A minibinder and its variants against a Bacteroidota leucine-rich repeat protein

Target, a leucine-rich repeat domain-containing protein from Bacteroidota: MKKVFFLAASLAALAFTSCSKNDDNENKNDVPATDYQLNADGLTLVKWTNTNTTTLDMQADSKLQRVNTIGFEAFKSLNLTSIVFPNSLKEIGESAFSGTKLKGGVKFNTTSNVVFGKEAFYFSDIESVQLPYTTEISRSMFSHCYYLKEVTFGKVGVISNGAFHSCHALTQIDLKGSGVREIGEAAFASCTGLSNVYLPASVEKIGDLTFGYCKSLKSITIEALNPPTLAGDIFFGLNATQIPNIYVPAISVDDYKKAAIWSTYAAKIHPKP

Starting binder, 76 residues: MTFIEKLEVLLTAMIEDFIDLDEFVKQVSKKGLSFGYEVKKIEILGDDYLSAKPIKNPSDETLYLIKDGEAMKIEN

The site lay on the target's loops. Helix 1 of the binder ran from a charged patch (target R139, E185 and D208) past target H165 and A186 toward target H168 and K215. Together with helix 2, it also covered a hydrophobic patch formed by target L209, Y213 and F236.

All structures and binding effects described here were computed rather than measured. Each candidate was made from, and compared with, the best design so far, called the reference. Mutations always refer to the binder.

1. The first candidate carried N57D. Predicted binding was essentially unaffected, and the starting design remained the reference. Neither asparagine nor aspartate kept contact with the target from this loop position, so the added charge probably had little to act on.

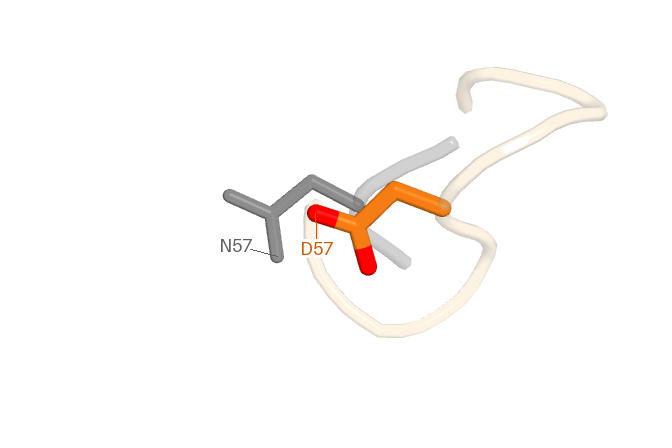
N57D, with no target residue near enough to draw; close-ups show the old side chain in gray, the new one in orange and target residues in blue. The close-ups each come from a single predicted structure, whose polar contacts are dashed; the text counts only contacts that most of the models share.

2. With V9Q+T12L, predicted binding went down. In the reference, these helix 1 residues both lay against target H165, and V9 also met target A186. The candidate could not be placed reliably on the target. Longer side chains may have crowded the histidine, though either mutation could have been responsible.

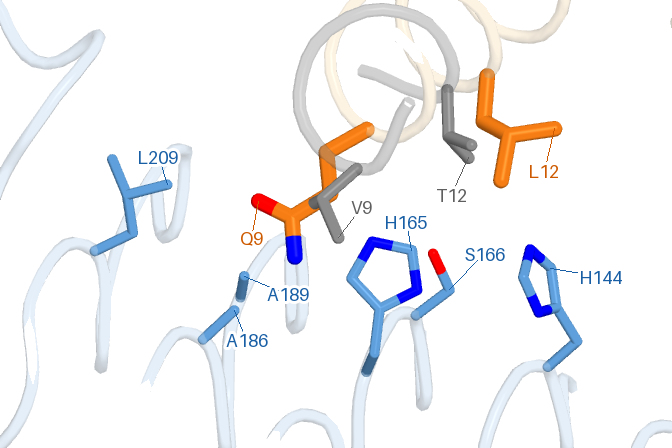
V9Q+T12L beside target H144, H165, S166, A186, A189 and L209.

3. The outcome of E5A+V28W was a predicted loss of binding. Alanine removed the helix 1 carboxylate that had paired with target R139, while tryptophan put a bulky ring where V28 of helix 2 had rested on target F236. Both were plausible costs, but no dependable bound structure emerged.

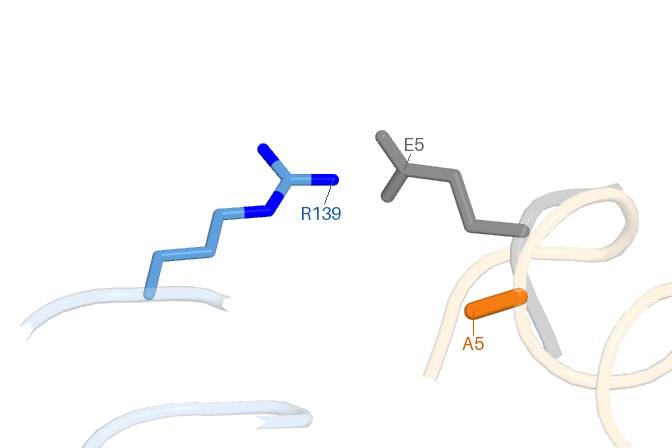
E5A beside target R139.

4. Next, L10Y+D17N was examined. Modelled binding was diminished. On helix 1, L10 had nestled among target L209, Y213 and F236, and D17 had formed a salt bridge with target K215. Tyrosine may have fitted the hydrophobic patch poorly, and asparagine gave up the charge, but the candidate's placement was too uncertain to show what mattered.

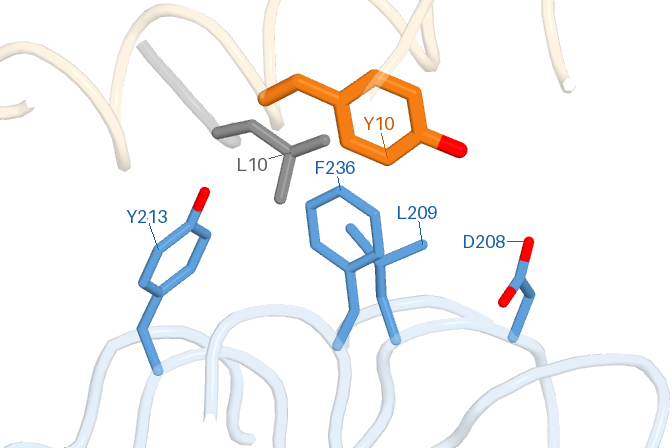
L10Y among target D208, L209, Y213 and F236.

5. With T12V+F35Y, computed binding stayed about the same, and the reference was kept. Valine, similar to threonine in shape, preserved the contact with target H165, while the new tyrosine on helix 2 only grazed target D208. Binder E16 gained a hydrogen bond to target Y146, and binder D17 lost its packing against target K215.

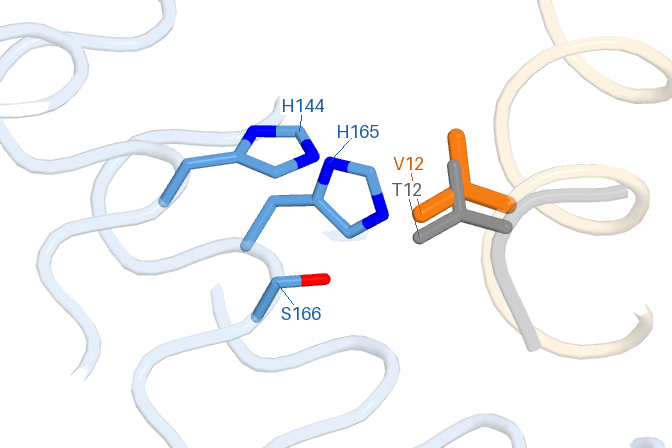
T12V beside target H144, H165 and S166.

6. The outcome of T12V+F18D was a predicted gain in binding, and this candidate became the reference. V12 again lay against target H165, and binder D17 again lost its packing against target K215. Loop position 18 had no lasting target contact before or after, so the contacts did not explain the gain. The previous candidate hinted at a role for F18D, but neither mutation was tested alone.

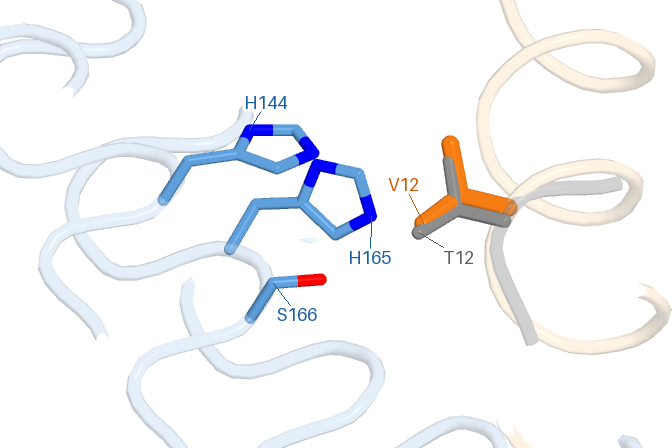
T12V with target H144, H165 and S166 around it.

7. The next candidate carried V12A+V28G. Predicted binding was greatly diminished, and no clear binding mode remained. The valines had covered target H165 and F236, respectively. Trimming them presumably removed useful nonpolar surface, and glycine may also have loosened helix 2.

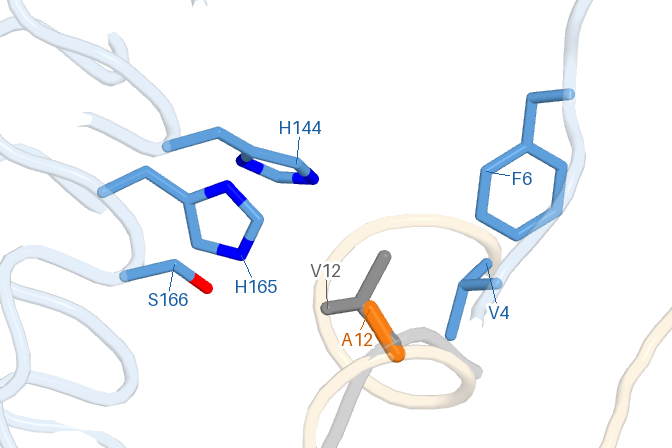
V12A beside target V4, F6, H144, H165 and S166.

8. With M1V+F24M, modelled binding fell sharply. M1, at the binder's tip, had lain along target N161 and E185, whereas F24 of helix 2 had only brushed target Y213. The complex was poorly defined. Valine may have lacked methionine's reach, or losing the phenyl ring may have disturbed the binder's own packing.

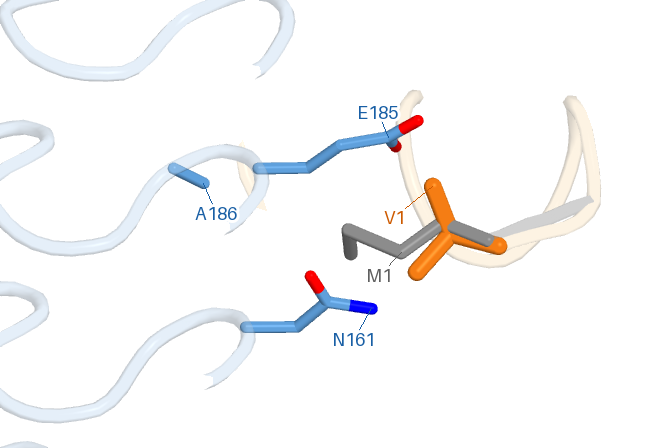
M1V, with the variant laid onto the reference's pose, beside target N161, E185 and A186.

9. The outcome of K6R+E16M was a large predicted loss of binding. On helix 1, K6 had formed salt bridges with target E185 and D208 while leaning on target L209, and E16 had hydrogen-bonded to target S166 and H168. Arginine kept the charge but changed its geometry, and methionine lacked the carboxylate. Without a trustworthy structure, either remained a possible cause.

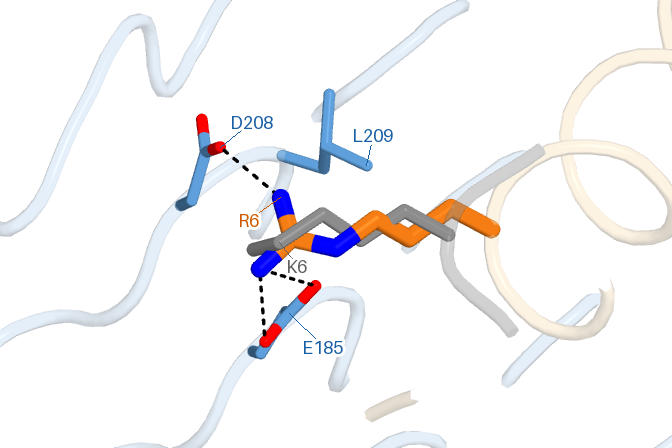
K6R beside target E185, D208 and L209.

10. Here I19S+V28M was examined. Computed binding was much diminished, and the binder found no convincing position. I19, in the loop between the helices, had rested on target Y213, and V28 on target F236. Small, polar serine may have uncovered the tyrosine, while methionine may have fitted less neatly than compact valine.

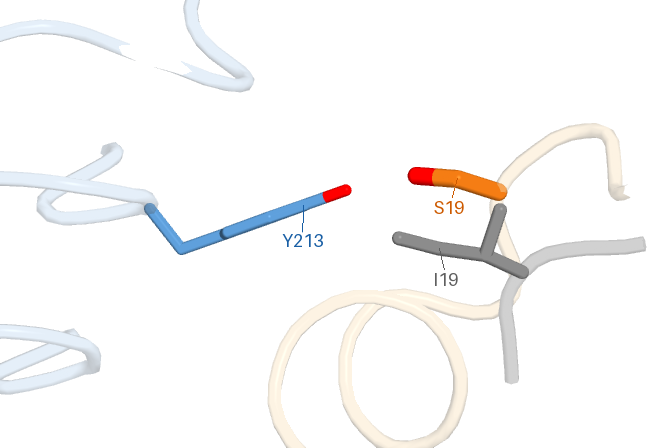
I19S beside target Y213.

11. With M1L+K6R, predicted binding dropped steeply, leaving the bound geometry unresolved. Both original residues had touched target E185, M1 by packing and K6 through its charge. K6R had now appeared twice in heavy losses, as had replacement of M1. This suggested an acidic patch sensitive even to conservative changes, although none was isolated.

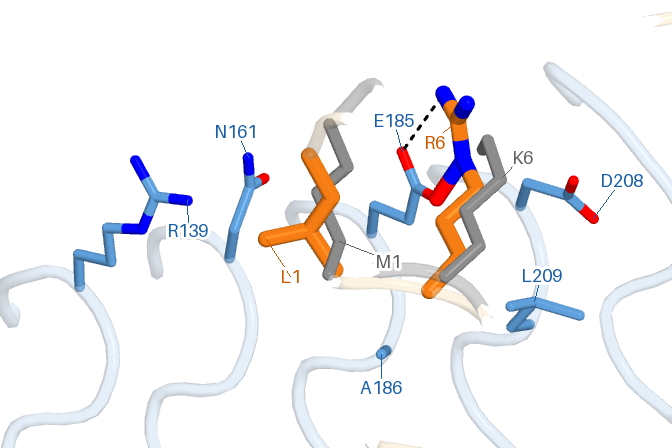
M1L+K6R beside target R139, N161, E185, A186, D208 and L209.

12. The outcome of D17L was a large predicted gain in binding, and the mutation was carried into the reference. At the end of helix 1, leucine exchanged aspartate's salt bridge with target K215 for packing against target Y213 and K215. Exposed salt bridges often contribute little because water competes for the charges, so closer contact with this surface was probably worth more.

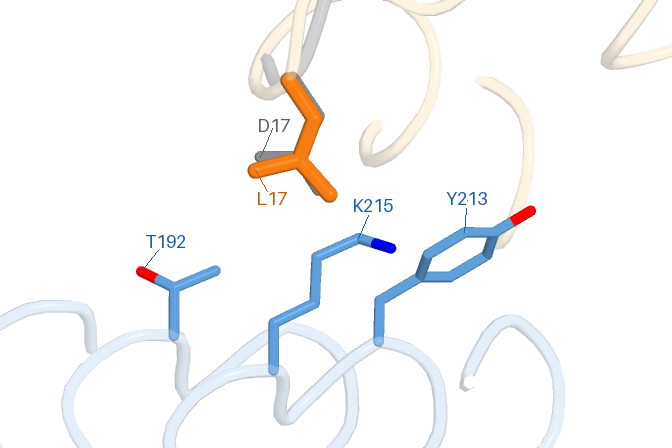
D17L beside target T192, Y213 and K215.

13. The pair V9A+E16A was examined next. Expected binding was severely diminished, with no reliable arrangement of the complex. Alanine offered less surface than V9 to target H165 and A186, and it could not reproduce the hydrogen bonds from E16 to target S166 and H168. Either loss might have weakened the hold of helix 1.

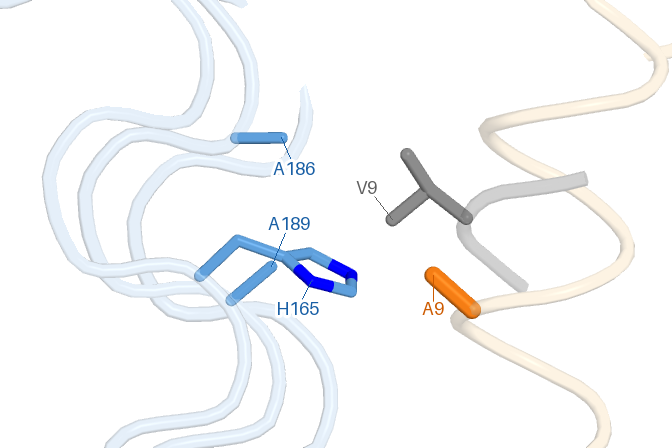
V9A beside target H165, A186 and A189.

14. With E16Y, predicted binding stayed put, and the mutation was not kept. Tyrosine gave up the hydrogen bonds to target S166 and H168 but lay against target H168 and T192, while binder V12 gained contact with target H144. Added packing apparently offset the lost polar interactions.

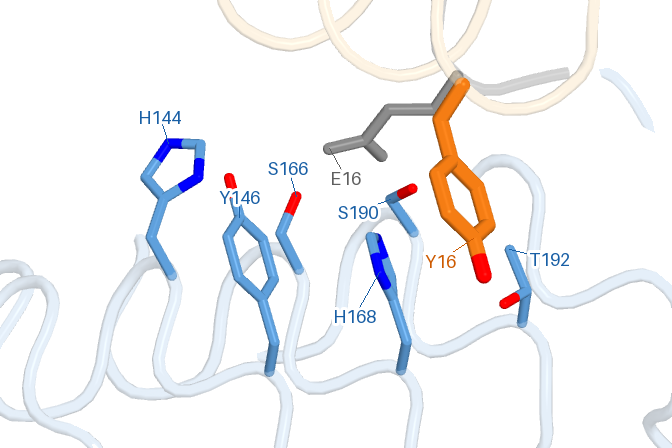
E16Y among target H144, Y146, S166, H168, S190 and T192.

15. The outcome of A13I was no real change in modelled binding, so alanine was retained. From helix 1, alanine had touched target Y213, and isoleucine also reached target H165 and S190. However, binder M1 lost its backbone hydrogen bond to target E185, and binder V9 and V12 lost contact with target A186 and H165, respectively. The extra bulk seemed merely to redistribute the contacts.

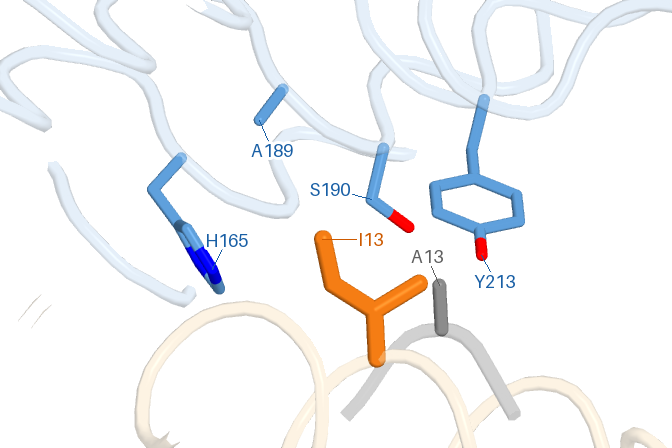
A13I among target H165, A189, S190 and Y213.

16. Here L17Q+L45D was examined. Predicted binding was enhanced, and both mutations entered the reference. Glutamine lay against target T192 and hydrogen-bonded to the backbone of target Y213, while loop position 45 remained without stable target contact. Binder E8, V12 and I15 gained packing against target F6, V4 and K2, respectively. The amide offered a plausible explanation, but its effect could not be separated from that of L45D.

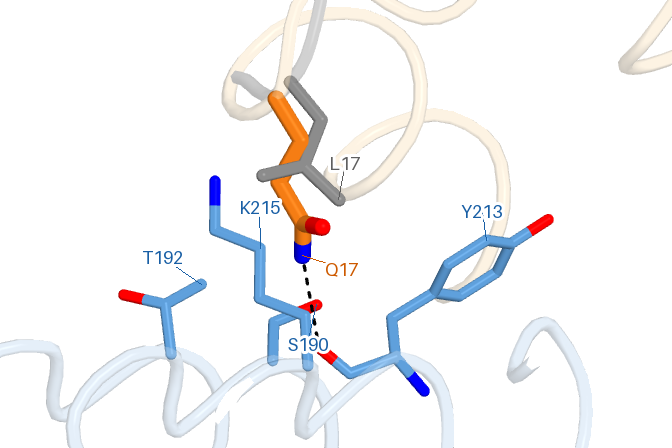
L17Q beside target S190, T192, Y213 and K215.

17. With V9I+I15V, both on helix 1, computed binding stayed level, and the reference stood. I9 still met target H165 but no longer target A186, and V15 lost the contacts that I15 had made with target K2, K3 and V4. Binder E8, V12 and D18 also let go of target F6, V4 and K2, respectively, while binder Q17 gained a hydrogen bond to target S190. Those contacts with the target's N-terminal segment may therefore have contributed little.

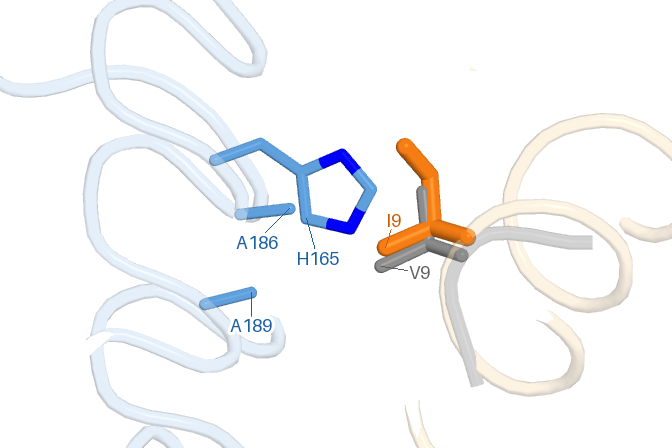
V9I beside target H165, A186 and A189.

The best design was candidate 16, which differed from the start by T12V+D17Q+F18D+L45D and was predicted to bind far better.

Its sequence: MTFIEKLEVLLVAMIEQDIDLDEFVKQVSKKGLSFGYEVKKIEIDGDDYLSAKPIKNPSDETLYLIKDGEAMKIEN

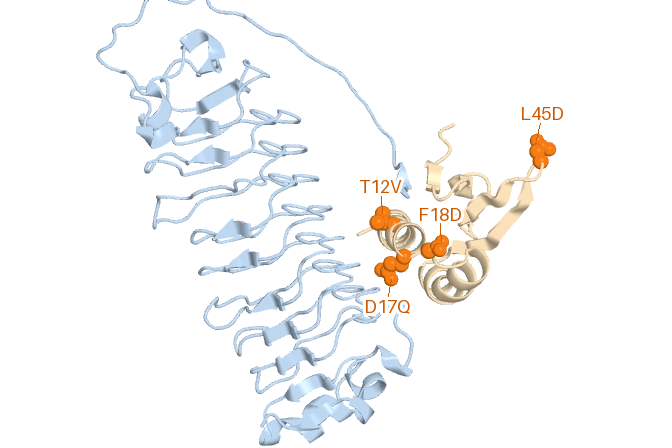
The whole final complex, with the target in pale blue, the binder in pale orange and the side chains that differ from the start as orange spheres.

In this confidently modelled complex, binder E5 paired with target R139, binder K6 with target E185 and D208, and binder K31 with target D208. Alongside these complementary charges, the predictions favored keeping methionine at position 1, compact nonpolar side chains at 9 and 12 against target H165, and aliphatic L10, I19 and V28 over the patch around target Y213 and F236. Helix 1 and strands 3 and 4 of the binder also met the target's N-terminal segment, though the value of that contact was less clear.

Position 17 gave the clearest lesson: the predictions favored a neutral side chain able to reach target Y213, leucine by packing or glutamine (alongside L45D) by hydrogen bonding, over aspartate. Position 16 accepted glutamate or tyrosine against target H168, and extra bulk at 13 brought no net benefit. The changes to avoid, all inferred from paired mutations, were disturbing positions 1, 5 and 6, shrinking the nonpolar side chains at 9, 12, 19 and 28, and enlarging those at 10 and 28.